Side-chain substitutions in a minibinder against a DOT1 domain-containing protein

The target is a DOT1 domain-containing protein from Flavobacteriaceae.

Target sequence: MSIFSRVFNKVRQEGFIKLLQGGVTYLYDLYYDYKFGLDTYSWVSKDKLEVEDSINEHAVKYQATRALSLIRLFKKLKIPDDKVFIDIGSGKGRVLLIAAEFGIKEVRGIEFSPVLCEIAKKNISIYKEKTKSKTAFKIINFDAGEYVFLDDGYVYFMYNPFDEFILKKVLQHISESLVRNKRKILIIYAYPVNRKLIETLMPIQNTKSYKIWGGEMVVYEI

Starting binder sequence: MTTAEILIKILILILAYNEADINDDFKLAEKLRQQLLPYFDMAEANGVSKELVDQSKEEVFNQ

Here is the predicted structure of the unmutated complex.
């Protein structure tokens, strides 16, 4: 087999896997938004990424929580529906809506951008009208690094929303809440760039890693 | 069928399979799995390695 034939075969084979992962997750995101009449797809990334190179497209897939990857994870985790779900860096509200799809009765999003908060509120309104969901949604326009949690959170979801400095502050606030009200919690860390910080700072009881449709997520039981 | 037609069929069937499986429609999910298998065989016949086809089946069916 010639050098040219080996190179072409390698690109063809690697392209097949990436085509399936990228194609399936992209089409499912469009289907998810179409199904409920929403605008939760990362429209800024979509428009801008059509101009940006393939390396940035790969990084953006980890920044944008793919609906299929997250739905598959939540189905595996079987999160209790009577517990509070918190999305830290909630953006357009996709994660909150998926949690509501699983019947979770109260979901909260913390988001620094007032523009993204208003988009999330619009998406929630459309979702509730279409589905008649009974989920209580709360959007908190606030700096996550300065946010003092209520002592009732069970799931703390993050899609790598900030740097290590802000992450440390968030983990300290979660820890302080656990001191005030000792309870078991889950931390779900998607695109887990700073996982060592969580593993160093938090009293982890169990860790499980998932890679679902190219989406890397780690679940910590605390 | 062309390579492009095979890939399009695979993508559509994977989406349908995932929706059926997510909704616990196990009869439909199994029917769609059976429909998918020949298209994976066609992908292999069109030059996708057996290792890659097997890896793709694992990702699709063992989520």
């Amino acid at each position: 087999m010639s050098i040219f034939s080996r190179v072409f075969n390698k690109v063809r084979q690697e392209g097949f896997i990436k085509l399936l992962q990228g194609g399936v997750t992209y089409l499912y995101d469009l289907y998810y938004d179409y199904k409920f009449g929403l605008d939760t797809y990362s429209w800024v990334s979509k428009d801008k990424l059509e101009v940006e190179d393939s390396i940035n497209e790969h990084a953006v897939k980890y920044q944008a929580t793919r609906a299929l990857s997250l739905i598959r994870l939540f189905k595996k985790l079987k999160i209790p529906d009577d517990k509070v779900f918190i999305d830290i860096g909630s953006g357009k509200g996709r994660v909150l809506l998926i949690a509501a799809e699983f019947g979770i009765k109260e979901v909260r999003g913390i988001e620094f951008s007032p523009v993204l908060c208003e988009i999330a509120k619009k998406n929630i309104s459309i979702y509730k009208e279409k589905t008649k969901s009974k989920t209580a949604f709360k959007i908190i326009n606030f700096d996550a690094g300065e946010y003092v949690f209520l002592d009732d959170g069970y799931v703390y979801f993050m899609y790598n929303p900030f740097d290590e400095f802000i992450l440390k502050k968030v983990l300290q606030h979660i820890s302080e809440s656990l001191v005030r009200n000792k309870r078991k919690i889950l931390i779900i860390y998607a695109y887990p760039v700073n996982r060592k910080l969580i593993e160093t700072l938090m009293p982890i009881q169990n860790t499980k890693s998932y890679k679902i449709w190219g989406g890397e997520m780690v679940v910590y039981e605390i | 069928m062309t390579t492009a037609e095979i890939l399009i069929k695979i993508l559509i069937l994977i989406l349908a399979y995932n929706e059926a499986d997510i909704n616990d429609d196990f009869k439909l999910a199994e029917k769609l799995r059976q429909q998918l298998l020949p298209y994976f065989d066609m992908a292999e016949a069109n030059g996708v390695s057996k290792e890659l086809v097997d890896q793709s089946k694992e990702e699709v069916f063992n989520q």

However plausible they seem, the structures and binding effects described here are computed predictions, not measurements.

1. What does L to M at position 11 do, given that this leucine in the binder's first helix rests against L20 and G23 of the target? Prediction: The candidate is predicted to bind better than the starting design and becomes the reference, the best design so far, on which the next candidate is built and against which it is judged. M11 keeps the contact with target G23 and meets V24 in place of L20. Glycine leaves a hollow on a helix surface, and a flexible, unbranched methionine may settle into it more easily than leucine.

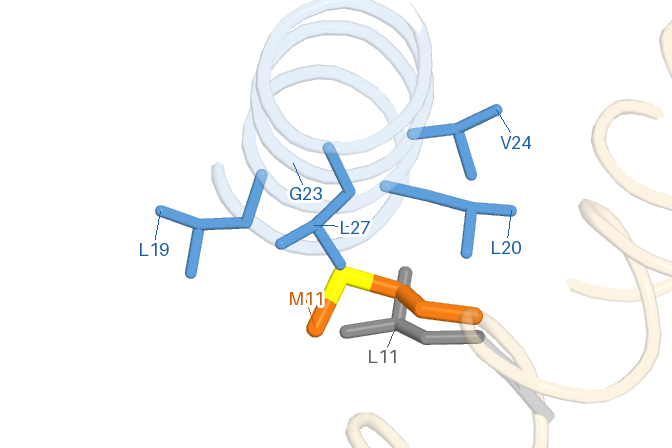
L to M at position 11, with the old side chain in gray, the new one in orange, and target L19, L20, G23, V24 and L27 in blue. In every panel, a dashed line is a polar contact in that particular model; the text counts only contacts that most of the models share.

2. Binder A43, in the second helix, touches target F16. How does A to L at position 43 fare? Prediction: The substitution is predicted to be beneficial and joins the reference. L43 only grazes target F16, so direct contact does not explain the gain. Binder M11 now also reaches target L20, which suggests that the larger residue may act indirectly, by adjusting how the binder's helices sit.

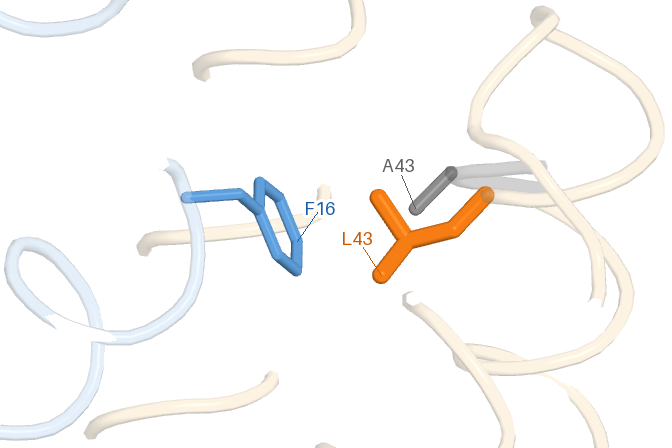
A to L at position 43, shown with target F16.

3. What follows from N to P at position 18, where the first-helix asparagine lies against target L68 and W213 and forms a hydrogen bond with R72? Prediction: This candidate is predicted to bind worse, and the reference stands. P18 touches target Y28, L68 and I71 but has no bond to R72. Binder D21 and I22 gain contacts, while binder E19 loses its hydrogen bonds to target Y28 and Y31, and binder M11 parts from target V24. Proline lacks the backbone NH that a helix relies on, so it probably disturbs its neighbours as well as removing a polar contact.

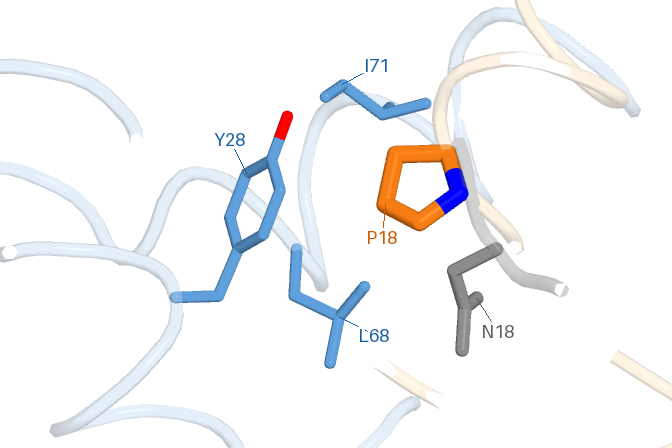
N to P at position 18, with the old binder overlaid on the new pose and target Y28, L68 and I71 drawn.

4. Binder L15, in the first helix, leans on target Y28 and Y31, and binder D24, in the following loop, forms a salt bridge with target K75. What happens with L to A at position 15 together with D to N at position 24? Prediction: The pair comes out ahead in the prediction, and both substitutions are carried forward. A15 makes only faint contact with target V24, L27 and Y28, N24 holds target K75 by a hydrogen bond, and binder D21 no longer nestles against target R72. These lighter contacts do not account for the gain. Alanine favors helices and may ease crowding beside the tyrosines, but neither substitution can be credited alone.

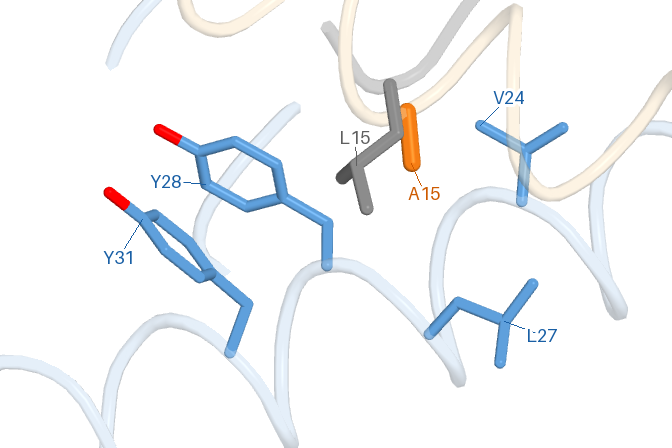
L to A at position 15, shown with target V24, L27, Y28 and Y31.

5. How does the binder respond to I to N at position 22 combined with L to N at position 52? Binder I22, in the first helix, touches target I71, R72 and K75, with a backbone hydrogen bond to K75, while binder L52, in the third helix, meets target Q13 and F16. Prediction: The combination is predicted to destabilize the complex and is set aside. N22 stays against target I71 and forms hydrogen bonds with Y28 and R72 but loses K75. N52 keeps the leucine's partners, and binder Q55 gains a hydrogen bond to target Q13. The new bonds may not repay the cost of taking polar amides out of water and placing them beside nonpolar side chains, though the share of each position is unknown.

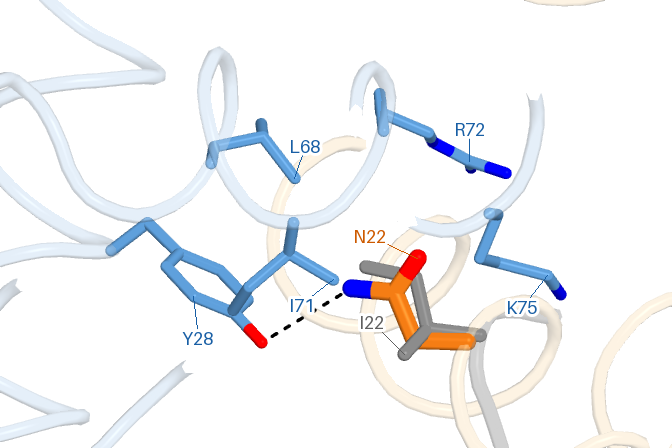
I to N at position 22, shown with target Y28, L68, I71, R72 and K75.

6. In the binder's first helix, I14 sits against target V24 and W213. What is the effect of I to A at position 14? Prediction: The substitution is predicted to stabilize the complex, and this candidate becomes the reference. A14 retains only target V24, while binder Q63 gains a hydrogen bond to the backbone of target W213. Binder E59 trades its snug fit against target Q21 and W213 for one against I17, and binder N24 loses its hydrogen bond to target K75. Replacing a bulky, beta-branched residue may steady the helix and let the binder's end settle differently around the target tryptophan.

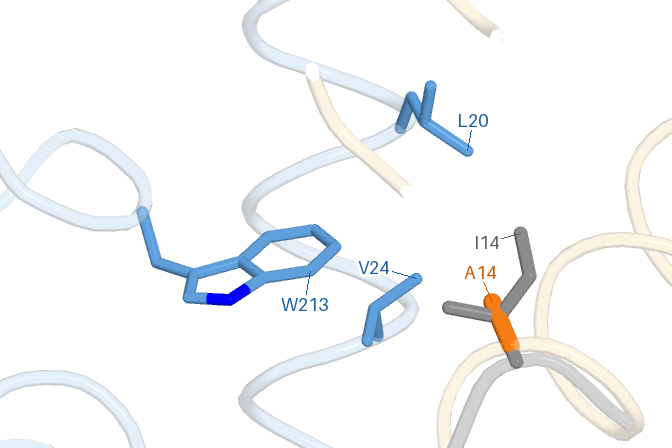
I to A at position 14, shown with target L20, V24 and W213.

7. What about S to A at position 56, a third-helix serine that only brushes target F16, I17 and L20? Prediction: The change is predicted to be neutral, so the reference keeps serine. A56 stays at the fringe of the same target residues. Removing a hydroxyl might suit such a nonpolar patch, but both side chains are probably too short for the difference to matter.

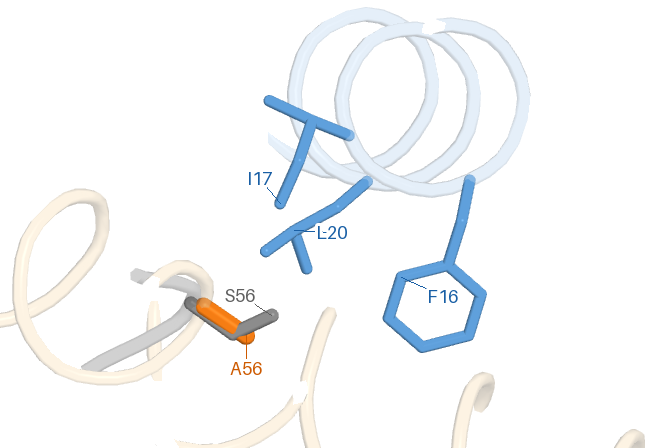
S to A at position 56, shown with target F16, I17 and L20.

8. Near the start of the first helix, binder A4 touches target F4. Where does A to L at position 4 leave the design? Prediction: It comes out about level in the prediction, and the reference is unchanged. L4 finds no lasting partner on the target, while binder L7 picks up target L19. The loss and gain may offset each other, or this end of the helix may contribute little.

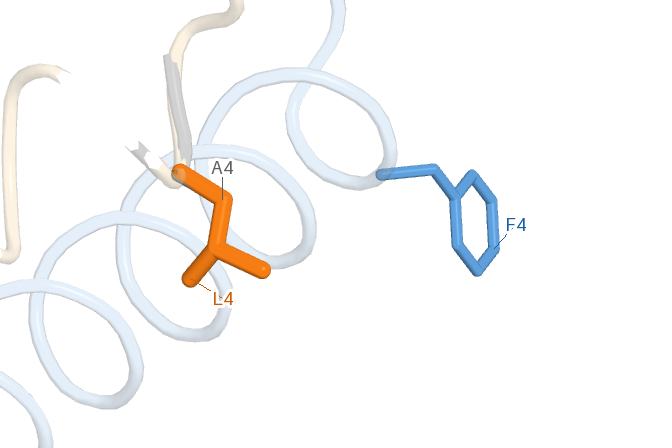
A to L at position 4, shown with target F4.

9. What comes of N to H at position 18 along with N to G at position 62? Binder N18 touches target L68 and W213 and bonds to R72, whereas N62, in the binder's tail, has no consistent contact with the target. Prediction: Together they are predicted to be deleterious, and neither is kept. H18 preserves the asparagine's contacts, including the hydrogen bond, G62 remains unengaged, and binder I22 gains target Y28. The contacts therefore leave the result unexplained. The larger ring may fit less comfortably, or glycine may loosen the tail, and this candidate cannot separate the two.

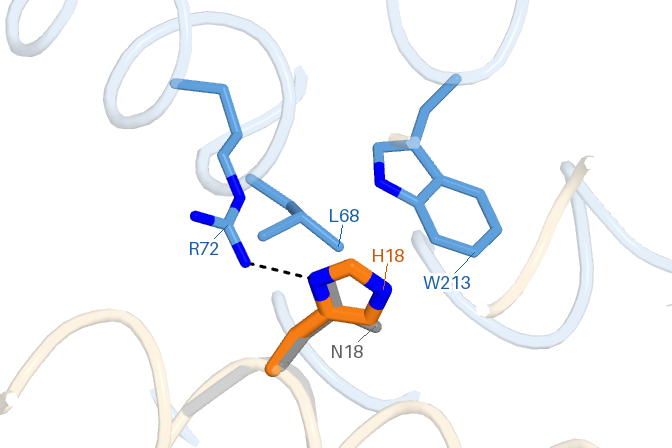
N to H at position 18, shown with target L68, R72 and W213.

10. And N to I at position 18 by itself, replacing the amide that lies between target L68, R72 and W213? Prediction: This candidate is predicted to bind far worse, so asparagine stays. I18 still touches target L68 and W213 but cannot form a side-chain hydrogen bond with R72. Binder Q63 also loses its bond to the backbone of target W213, although binder L7 gains target L19. The site seems to call for both the polarity and the compact shape of asparagine, and isoleucine offers neither.

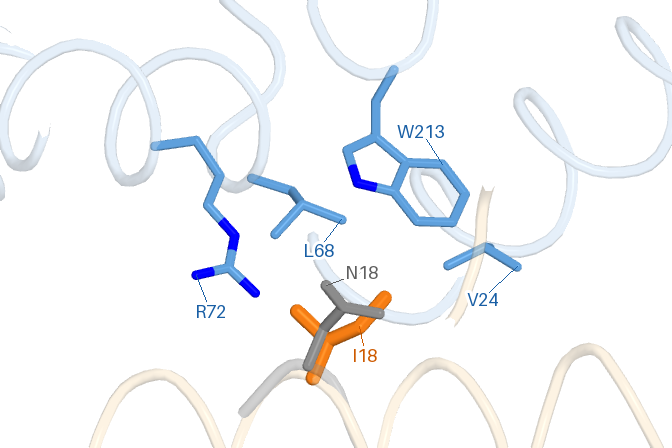
N to I at position 18, shown with target V24, L68, R72 and W213.

11. The binder's last residue, Q63, rests against target R72 and W213 and forms a hydrogen bond with the backbone of W213. What does Q to N at position 63 bring? Prediction: Binding is predicted to be about the same, and the reference retains glutamine. The shorter N63 still touches target W213 but gives up both R72 and the hydrogen bond. Those interactions are apparently worth little, as is common at a mobile chain end.

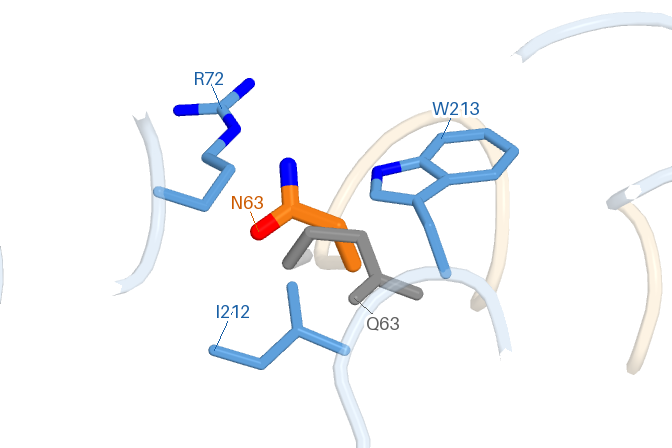
Q to N at position 63, shown with target R72, I212 and W213.

12. How does Q to W at position 63 compare, starting from the same glutamine beside target R72 and W213? Prediction: The candidate comes out behind in the prediction and is dropped. W63 spreads over target R72, K76 and W213 without the backbone hydrogen bond, and binder L7 and E59 gain contact with target L19 and Q21, respectively. Since asparagine loses that bond at no evident cost, the likelier cause is the bulk of a largely nonpolar ring next to charged side chains.

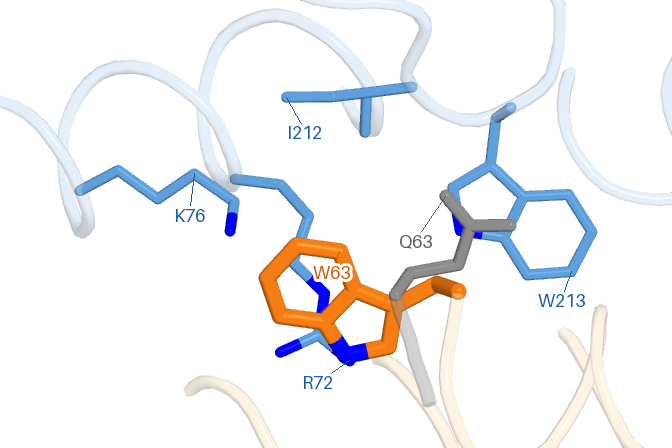
Q to W at position 63, shown with target R72, K76, I212 and W213.

13. Binder E19, in the first helix, lies against target Y28 and Y31, forms hydrogen bonds with both, and makes a salt bridge with target K35. Its neighbour N18 meets target L68, R72 and W213. What results from N to T at position 18 plus E to Q at position 19? Prediction: The pair is predicted to destabilize the complex greatly, and the reference holds. T18 keeps only target L68, and Q19 keeps its hydrogen bond and contact with target Y28 but loses Y31 and K35. Binder L7 and E59 again pick up target L19 and Q21. Stripping polar interactions from adjacent positions probably explains the large drop, though the cost cannot be divided between them.

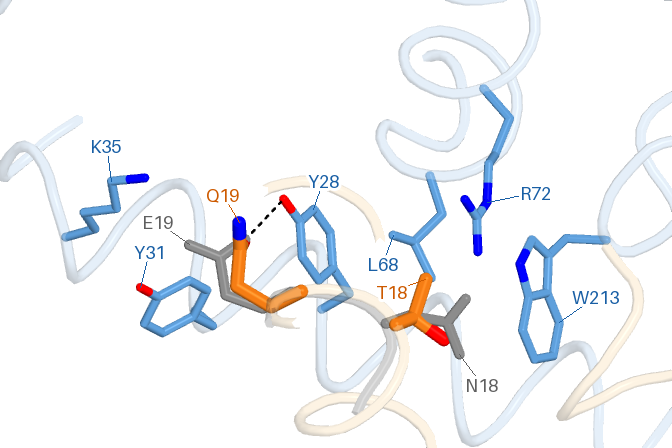
N to T at position 18 and E to Q at position 19, shown with target Y28, Y31, K35, L68, R72 and W213.

14. What does N to Y at position 24 do, now that this loop asparagine only skims target K75? Prediction: The substitution is predicted to be neutral and is not adopted. Y24 lies along target K75, and binder L7 gains target L19. An aromatic ring can rest on the hydrocarbon part of a lysine, but this contact may be too exposed to add much.

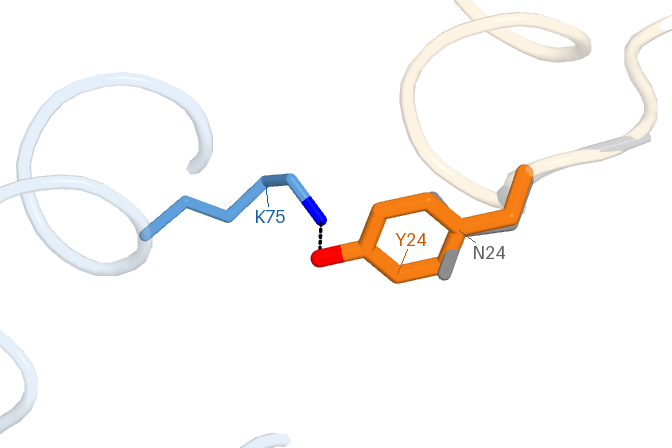
N to Y at position 24, shown with target K75.

15. Binder E19 engages target Y28, Y31 and K35, and binder Q55, in the third helix, touches target I17. What is expected from E to W at position 19 with Q to D at position 55? Prediction: The candidate is predicted to bind worse, leaving the reference as it is. W19 rests against both target tyrosines but lacks the hydrogen bonds and salt bridge, and D55 scarcely reaches target I17. Binder L7, I22 and E59 gain contacts without making up the difference. Aromatic contact may be a poor replacement for the glutamate's polar network, but a charge near target I17 could also contribute.

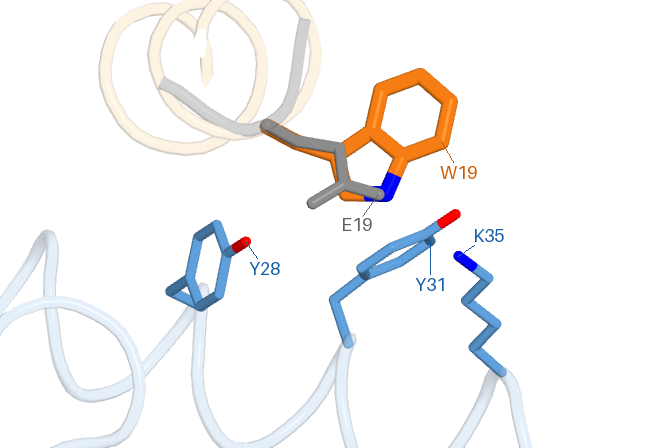
E to W at position 19, shown with target Y28, Y31 and K35.

The best design in the series is candidate 6, which is predicted to bind far better than the start. It carries L to M at position 11, I to A at position 14, L to A at position 15, D to N at position 24 and A to L at position 43.

Final binder sequence: MTTAEILIKIMILAAAYNEADINNDFKLAEKLRQQLLPYFDMLEANGVSKELVDQSKEEVFNQ

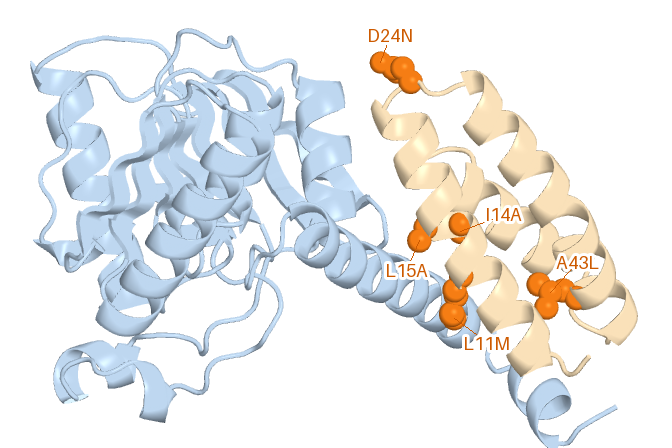
The whole final complex, with the target in pale blue, the binder in pale orange, and the side chains that differ from the start as orange spheres.

What does this target want from a binder? Against the nonpolar stretch formed by target L19, L20, G23 and V24, the predictions favor a flexible methionine at binder position 11 and a small alanine at 14. They also favor leucine at 43, perhaps indirectly, and alanine at 15 with asparagine at 24 when taken as a pair. Nearby, they favor specific polar partners: asparagine at 18 for target R72, and glutamate at 19 for target Y28, Y31 and K35, although the evidence for glutamate comes from paired substitutions.

In the modelled complex, binder I22 and L52 add nonpolar contact with target I71 and with target F16 and I17, respectively. Binder D21 forms a salt bridge with target R72, and binder E59 a hydrogen bond with target Q21, but neither position is varied here. Binder positions 4, 24 and 56 are indifferent to the single substitutions tried. The predictions argue against replacing binder N18, especially with isoleucine, against a bulky ring at 63, and against the combinations that remove the charge at 19 or make 22 and 52 polar.